Interviewer: What surface of the target does this nanobody cover?

Designer: The target is a SnoaL-like domain-containing protein from Sorangium cellulosum. The binder lies across a largely nonpolar helix face, neighbouring strands and proline-containing loops, with several acidic side chains among them.

Interviewer: The target sequence is: MDVKEPHQMNAIFADAFNAGDLDRIMALYEPGAVLAPAPGQRAAGAPAIREAIGALLALRGRMASKNNYCMQAGDIALLQGEWRLSFVGPDGEEVTETARSAEVVRRQPDGTWRYVLDHPAGDDTPR

The starting binder is: DVQLVESGGGLVQPGGSLRLSCAASESTSVSLVMAWYRQGPGEQRELVAVILLVGVTNYADSVKGRFTISRDNAKNMVYLLMSNLRPEDTAVYYCNRDENGPWGQGTQVTVSS

In silico complex, binder last:
Amino acid sequence: MDVKEPHQMNAIFADAFNAGDLDRIMALYEPGAVLAPAPGQRAAGAPAIREAIGALLALRGRMASKNNYCMQAGDIALLQGEWRLSFVGPDGEEVTETARSAEVVRRQPDGTWRYVLDHPAGDDTPR
Amino acid sequence: DVQLVESGGGLVQPGGSLRLSCAASESTSVSLVMAWYRQGPGEQRELVAVILLVGVTNYADSVKGRFTISRDNAKNMVYLLMSNLRPEDTAVYYCNRDENGPWGQGTQVTVSS
């Protein structure tokens, strides 16, 4: 999956998520990327990220994601995504969660973009 | 890689309350979704509560209104507050991110008169 424009990253993530394709999802991250879902949580590097995303995929849910903004400075871009995750909960009904994310992405030598830092609850912290 | 450790179980009378805790053994782990499961004597493991990253929750009908799942992301902790306990709530309780395991030892809850 070759992402040529940084503003497309979050939508392509959602497409890969909905396909249940963990390898495609992992290809969107740099090997040394950090997944920091919320304050106090940090998964550094591909093995830890794969474990966290794999557990999320096990819900067999569906994700919608759009990019609200993309602020690019050279080979670095700051993204805000807005995502919705839906799955069937323990009561047999659909459970839905929405949040706004913050991501840092970097252009690779081959011109594609990858996540460096992924912060899924970037502006929404449960209290 | 990440081991989840359950605690807080015990023996309680019907109508009583317990608070279960779930801790990750590694401080660098993350949990995008956390859940509590239980397995009674001779029964299959069942999902009883789930909590998502920003706090959306859902419960099995058998525990709605009596159980509350919560999480503390800064401490990487998940809790299950169980109120108005009934004999049928007797089970080993497990926390997990993924129904496929791996499973910890769990924590025993016994509700008896």
């Amino acid at each position: 999956m070759d992402v040529k424009e940084p503003h497309q990253m979050n939508a392509i993530f959602a497409d890969a998520f909905n396909a249940g394709d963990l390898d495609r999802i992992m290809a969107l991250y740099e090997p040394g990327a950090v997944l920091a879902p919320a304050p106090g949580q940090r998964a550094a590097g591909a093995p830890a990220i794969r474990e966290a995303i794999g557990a999320l995929l096990a819900l067999r849910g569906r994700m919608a994601s759009k990019n609200n903004y993309c602020m690019q400075a050279g080979d670095i871009a700051l993204l805000q995504g807005e995502w919705r995750l839906s799955f069937v909960g323990p009561d047999g009904e659909e459970v839905t969660e929405t949040a706004r994310s913050a991501e840092v992405v970097r252009r690779q030598p081959d011109g594609t973009w990858r996540y460096v830092l992924d912060h899924p609850a970037g502006d929404d912290t449960p209290r | 890689d990440v081991q989840l450790v359950e605690s807080g179980g015990g023996l309680v009378q019907p109508g009583g309350s317990l608070r279960l805790s779930c801790a990750a053994s590694e401080s660098t782990s993350v949990s995008l979704v956390m859940a509590w499961y239980r397995q009674g004597p001779g029964e299959q493991r069942e999902l009883v509560a789930v909590i998502l990253l920003v706090g959306v929750t859902n419960y099995a009908d058998s525990v709605k209104g009596r159980f509350t799942i919560s999480r503390d992301n800064a401490k990487n902790m998940v809790y299950l507050l169980m109120s108005n306990l009934r004999p049928e709530d007797t089970a080993v309780y497990y926390c997990n991110r993924d129904e496929n395991g791996p499973w910890g030892q769990g924590t025993q809850v016994t509700v008896s008169s």

How should I read the comparisons?

Designer: Each design is compared with the parent, the best binder so far. Numbering runs sequentially along each chain, without an antibody scheme. All structures and binding changes are computed, and none is confirmed by measurement.

Interviewer: After S31D+L32P+V54Y, does predicted binding go down?

Designer: Yes, it is predicted to fall. In CDR1, D31 loses the backbone hydrogen bond to target Q41, and P32 keeps target L56 but gives up P37 and A52. In CDR2, Y54 gains contacts, including target W83 and A121, but partly where binder L53 loses them.

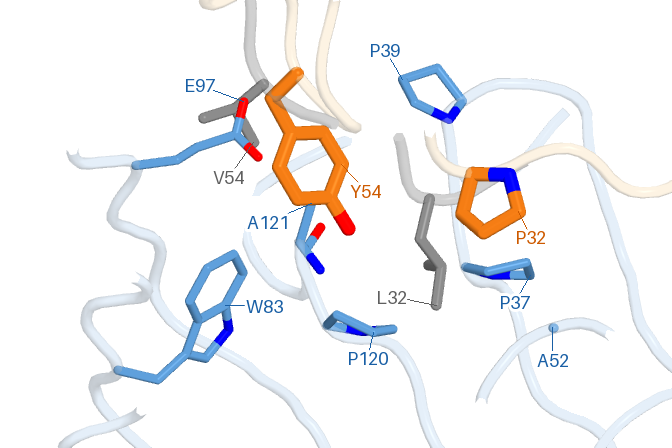
V54Y and L32P near target P37, A52, W83 and E97, with old side chains gray, new ones orange and target residues blue. These views use one predicted model apiece and draw its polar contacts as dashes; a bond that most other predictions lack is treated as absent in the text.

Interviewer: Is L52M+G55T+Y59I predicted to bind more tightly than the parent?

Designer: No, predicted binding is far weaker, with no reliable placement of the binder. In the parent's CDR2, L52 rests on target F87 and E97, and G55 makes a backbone hydrogen bond to E97. Threonine might strain that turn, but the cause is unresolved.

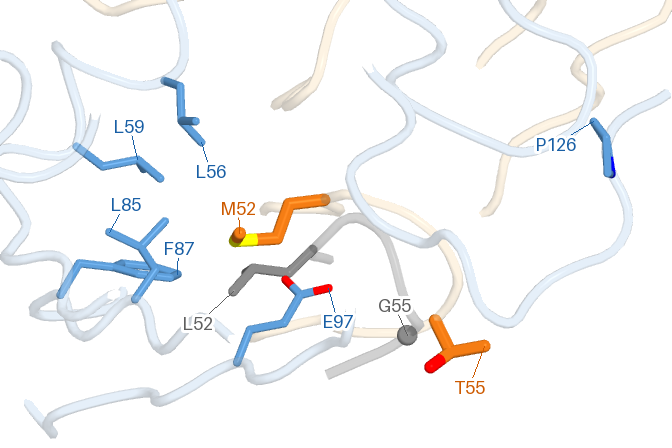
L52M and G55T near target L59, F87 and E97.

Interviewer: Would S31Y+D98Q be expected to raise or lower binding?

Designer: Raise it, most likely, so this becomes the parent. CDR3 position 98 moves from target A55 to A58 and L59, where a neutral side chain plausibly suits the nonpolar helix better. Binder L32 and V33 also gain helix contacts. Y31 only grazes target Q41, losing the hydrogen bond, but neither mutation is tested alone.

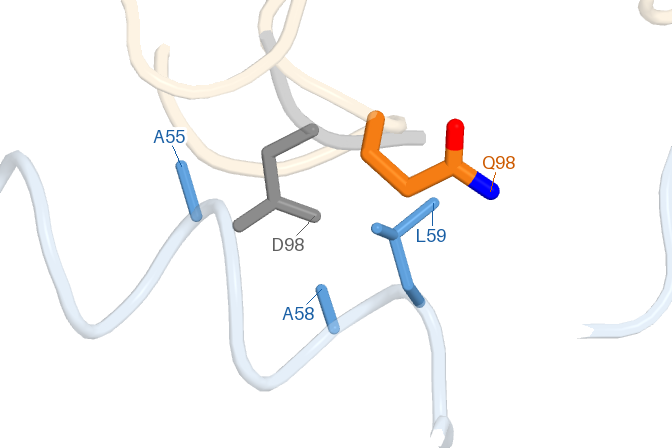
D98Q beside target A55, A58 and L59.

Interviewer: Does modelled binding drop after V30M+L52F?

Designer: Yes, sharply in the prediction, and no dependable complex emerges. Binder V30 normally nestles against target P37, Q41, R42, A43 and A52, while L52 meets F87 and E97. Both replacements are larger, so crowding is possible.

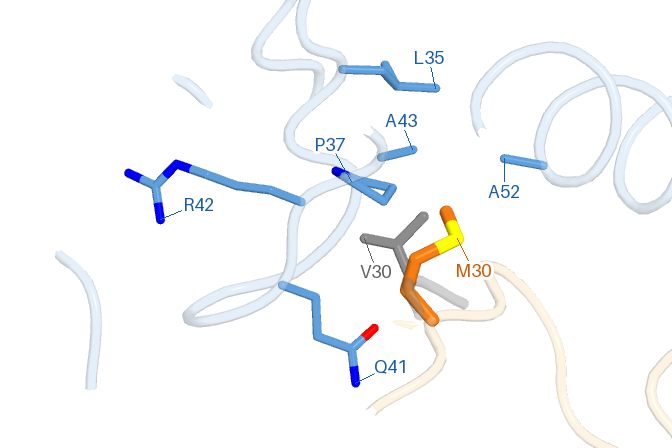
V30M among target P37, Q41, R42 and A43.

Interviewer: Is V33Q+L53S+V56T expected to be a tighter binder?

Designer: No, it is predicted to be much weaker. Q33 hydrogen-bonds to the backbone of target A55 but leaves L56. S53 bonds to target E97 but abandons P37, P120 and A121. T56 adds another bond to E97. The new polar contacts apparently cannot repay the lost nonpolar packing.

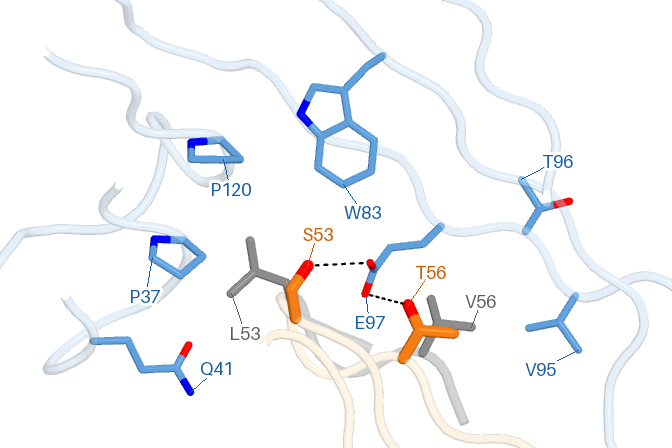
L53S and V56T near target P37, E97 and P120.

Interviewer: Which way would L32F+L52F+R97S move predicted binding?

Designer: Down, most likely. F32 adds target L35 and P120, and F52 adds V95, but binder V33 and L53 lose contacts, and S97 cannot make arginine's salt bridge to target E51. F52 can evidently be accommodated here, which casts some suspicion on V30M in the earlier pair.

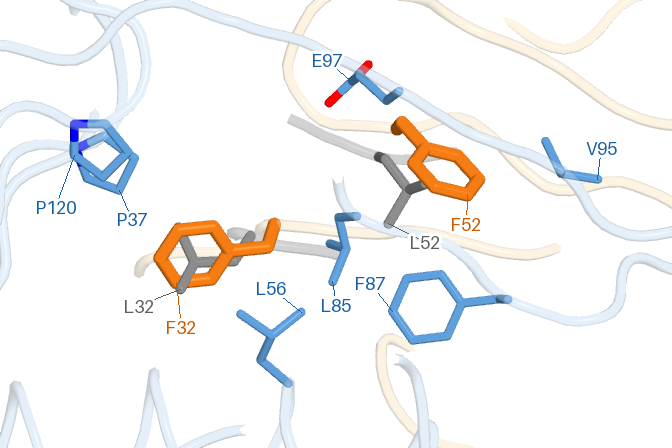
L32F and L52F near target P37, L56, F87 and V95.

Interviewer: After V54D+Y59E, is computed binding lower?

Designer: Yes, far lower by prediction. D54 replaces valine's packing and backbone bond to target E97 with a nearby negative charge, and binder L53 loses its bond to E97 too. Repulsion is a likely cause. Binder position 59 just brushes target P90 and D91 either way.

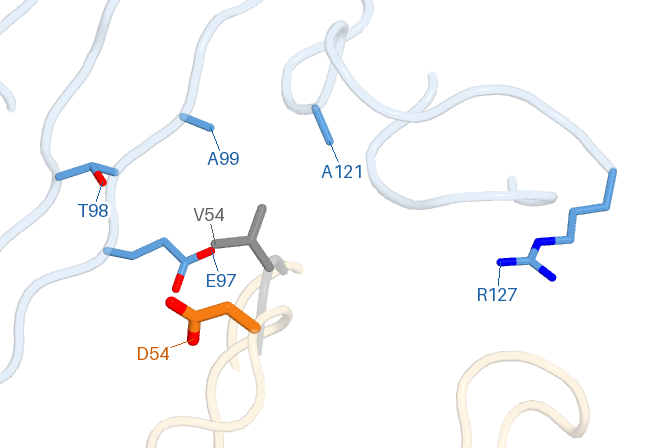
V54D beside target E97 and A99.

Interviewer: Does L52I+R97N improve on the parent?

Designer: No, modelled binding is weaker. I52 keeps target F87 and E97 and adds L59. N97 touches target A55, but the salt bridge to E51 is gone. That is a second setback involving this arginine, though both also change binder position 52.

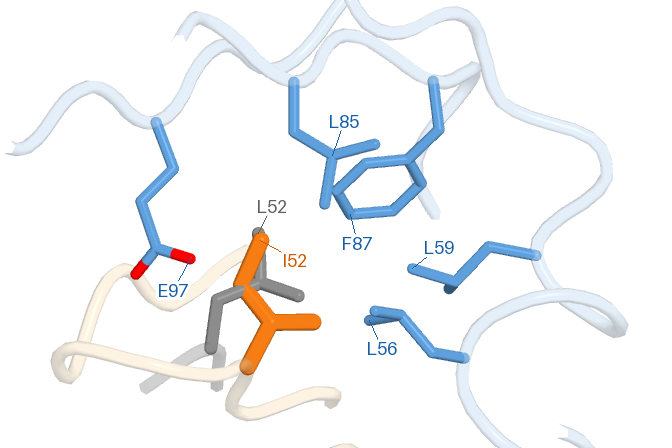
L52I near target L59, F87 and E97.

Interviewer: Would T28K+L32P be expected to raise or lower binding?

Designer: Lower it greatly, the prediction says. K28 finds no lasting partner where threonine skimmed target R42 and A43. P32 loses target I53 and L56, and binder V56 loses its backbone bond to E97. Proline is short and restricts the backbone, so it may distort CDR1.

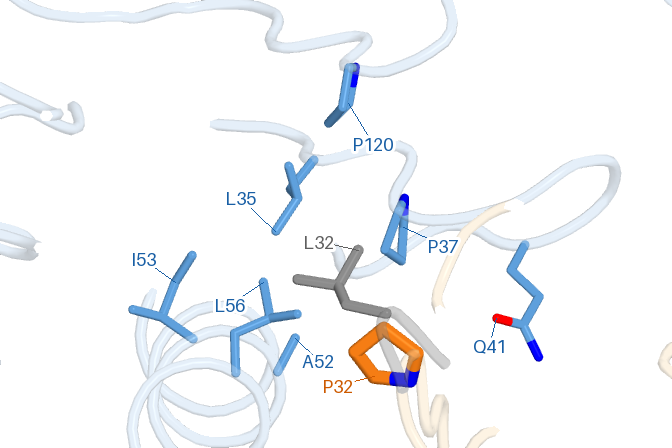
L32P near target P37, A52, I53 and L56.

Interviewer: Does modelled binding fall after T28N+L32I+V56T?

Designer: No, it is predicted to rise, and all three carry forward. N28 now lies against target A43 and hydrogen-bonds to the backbone of A44. T56, similar in shape to valine, keeps the backbone bond to target E97 and adds another hydrogen bond. I32 retains only target P37 and L56, while binder Y31 regains the backbone bond to Q41. The added bonds may explain the gain, although V56T also appeared in a design predicted to be much weaker.

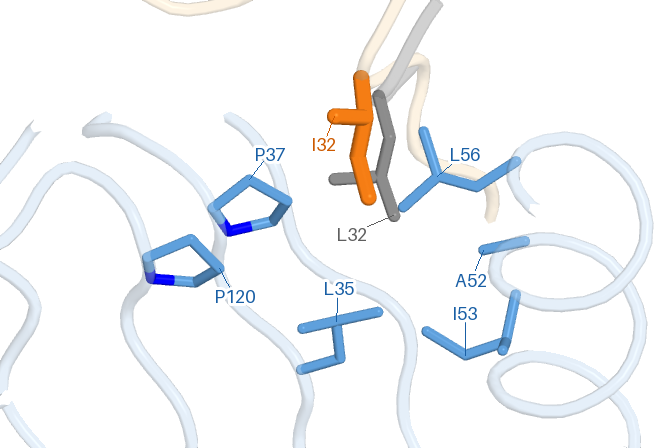
L32I near target P37, A52 and L56.

Interviewer: Is L52V+G55N predicted to bind more tightly than this parent?

Designer: No, weaker binding is expected. The shorter V52 keeps target F87 and gains L59, but leaves V95 and E97. N55 loses glycine's backbone bond to E97, and binder N28 loses its contacts too. CDR2 seems to sit less well on the strand.

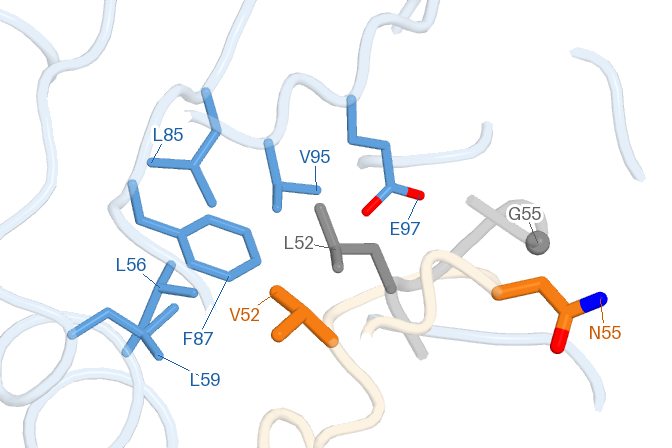
L52V and G55N near target F87, V95 and E97.

Interviewer: What is expected of V30I+L52N+T56H?

Designer: Predicted binding is much lower, with no trustworthy arrangement of the complex. The mutations enlarge a closely surrounded valine, put a polar group where leucine meets target F87 and V95, and remove the hydroxyl beside target E97. Any of these could matter.

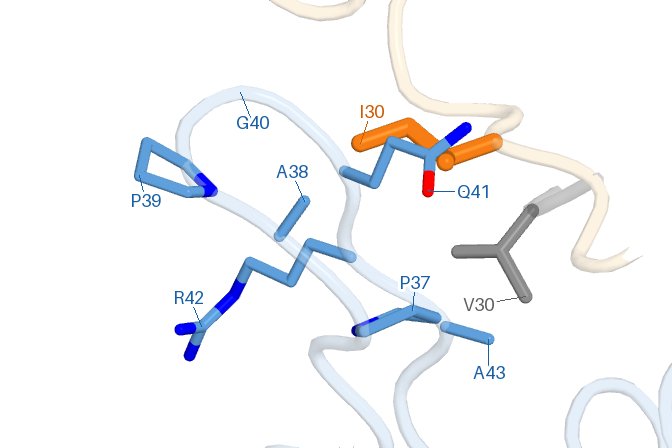
V30I near target P37, Q41 and R42, with the variant overlaid on the parent's pose.

Interviewer: After Y31N+T56A, does computed binding go down?

Designer: Yes, the predicted drop is large. N31 loses the backbone bond to target Q41. A56 keeps its backbone bond to target E97 but, lacking a hydroxyl, loses the other. Binder N28 also detaches from target A43 and A44, so both loops appear to loosen.

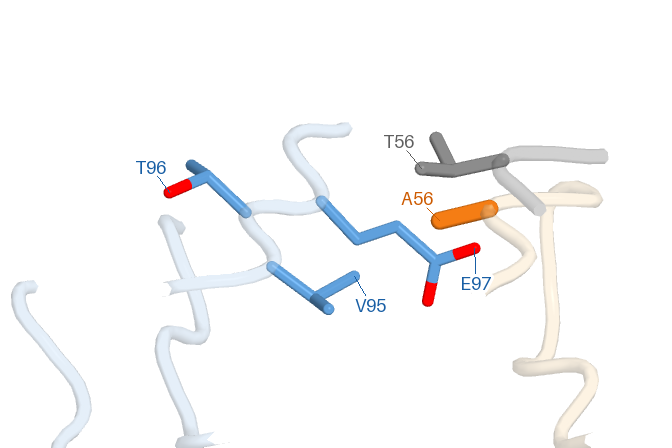
T56A beside target V95, T96 and E97.

Interviewer: Is Q98N+E99P expected to bind more tightly?

Designer: Yes, according to the prediction, and it becomes the parent. In CDR3, N98 keeps target A55 but releases A58. P99 settles against target A58 and L59, where glutamate had no stable contact. Its nonpolar ring plausibly suits this helix and may stiffen the loop.

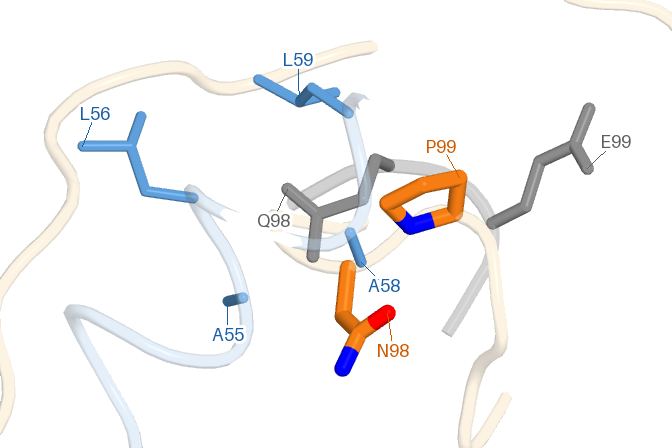
Q98N and E99P along target A55, A58 and L59.

Interviewer: Is V33Y+R97N+N98F predicted to raise or lower binding?

Designer: Lower it substantially, most likely. Y33 leaves target L56 and reaches L85 and E97, while F98 moves from target A55 to L59 and F87. The salt bridge to target E51 disappears, as do binder N28's contacts. The added aromatic packing apparently fails to compensate.

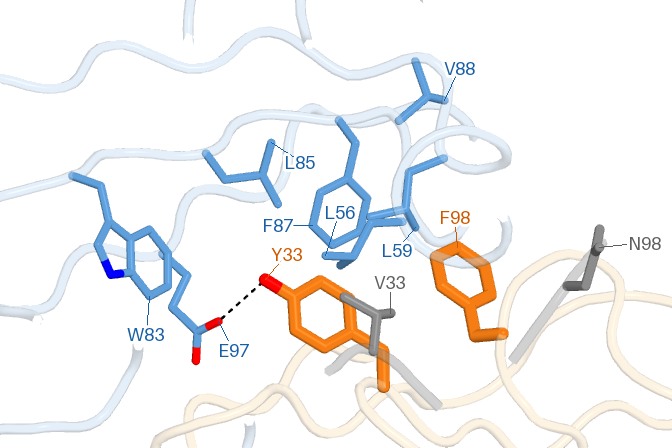
V33Y and N98F near target L59, L85, F87 and E97.

Interviewer: Is modelled binding reduced after L52K+P99Y?

Designer: Yes, predicted binding falls steeply, and the binder's position becomes uncertain. Lysine brings charge to a site beside target F87 and V95, and tyrosine replaces the compact ring against target A58 and L59. Either could disrupt the fit.

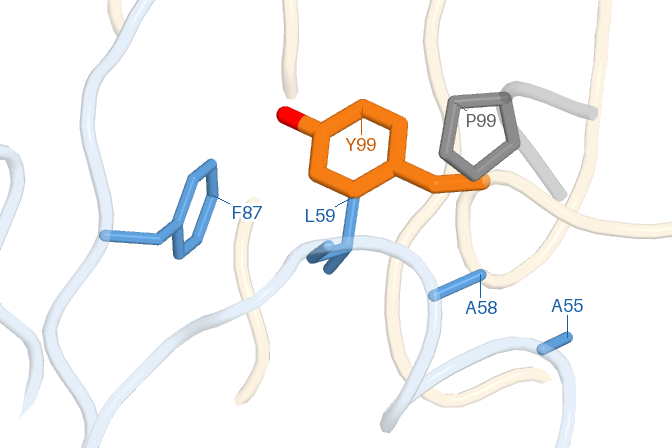
P99Y near target A58, L59 and F87, with the variant overlaid on the parent's pose.

Interviewer: Is N28F+L52K predicted to be tighter than the parent?

Designer: No, it is modelled as far weaker, and the binder shifts. F28 spreads over target P37, Q41, A43, E51 and A52 but loses the bond to A44. K52 touches only target E97, without a salt bridge, leaving F87 and V95. A nearby acid seems insufficient to make this a good lysine site.

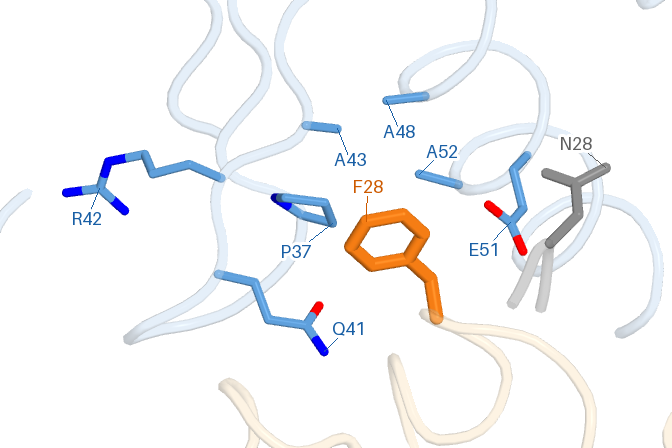
N28F near target P37, Q41, A43 and E51, with the parent overlaid on the new pose.

Interviewer: Which way would V54W+Y59F+N100A be expected to move binding?

Designer: Down, most likely. W54 reaches target W83 and A121 but loses the backbone bond to E97, and binder V30, I32 and V33 each shed a contact. Binder positions 59 and 100 have little contact before or after, so the bulky tryptophan is the likeliest cause.

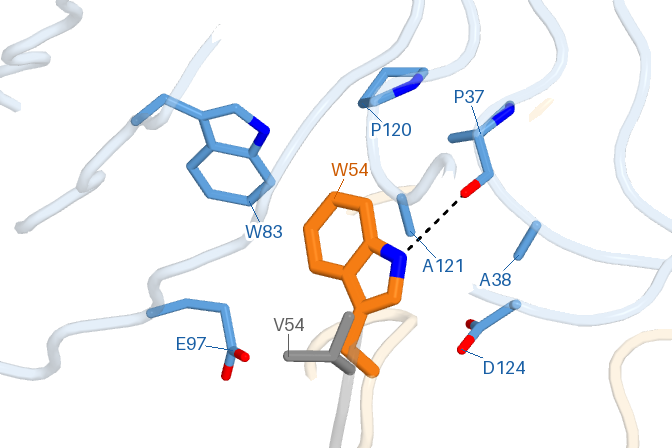
V54W near target W83, E97 and A121.

Interviewer: After N58I+Y59L, does computed binding go down?

Designer: Yes, markedly in the prediction. I58 still touches target P90 and V95 but cannot make asparagine's hydrogen bonds to the backbone and side chain of D91. That loss probably matters, although binder L59, which stays marginal to the interface, could affect the binder's own fold.

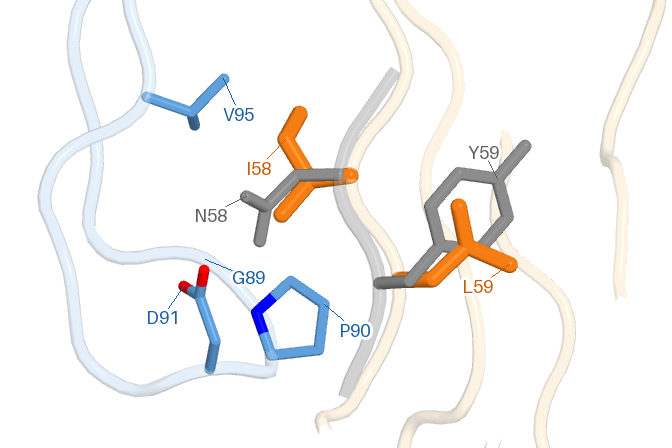
N58I and Y59L near target P90, D91 and V95.

Interviewer: Which design is best overall?

Designer: The one carrying T28N+S31Y+L32I+V56T+D98N+E99P. It is predicted to bind far better than the start, with a confidently modelled interface.

Its sequence is: DVQLVESGGGLVQPGGSLRLSCAASESNSVYIVMAWYRQGPGEQRELVAVILLVGTTNYADSVKGRFTISRDNAKNMVYLLMSNLRPEDTAVYYCNRNPNGPWGQGTQVTVSS

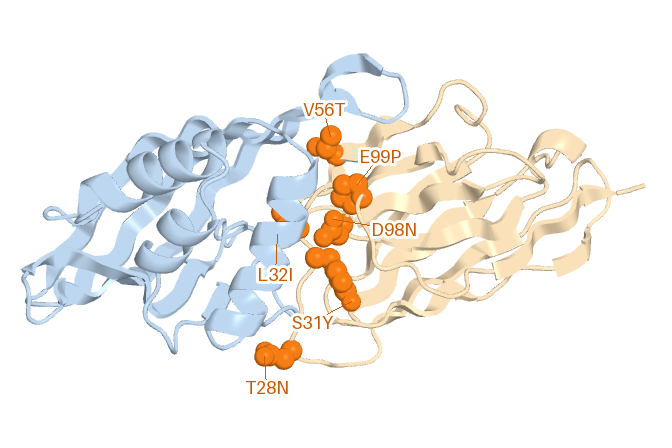
The final complex, with the target pale blue, the binder pale orange and side chains that differ from the start as orange spheres.

Interviewer: What does this target want from a binder?

Designer: The predictions favor moderately sized nonpolar side chains across the centre. Binder V30, I32 and V33 cover target P37 and the patch around L56, L52 covers F87 and V95, and L53 covers P120 and A121. Binder N98 and P99 offer neutral, compact partners for the helix at A55, A58 and L59.

Around that packing, they favor well-placed polar contacts. The backbone of binder residues 53 to 56 bonds to target E97, supplemented by T56's hydroxyl. Binder N28 bonds to target A44, Y31 through the backbone to Q41, and N58 to D91. Binder R97 and K64 form salt bridges with target E51 and D91, respectively.

Because mutations come in groups, individual effects remain inferences. Still, the predictions argue against replacing binder L52, G55, N58 or R97, against proline at 32, and against an acid or large aromatic at 54. Extra contacts tend not to help when they come at the expense of existing packing and hydrogen bonds.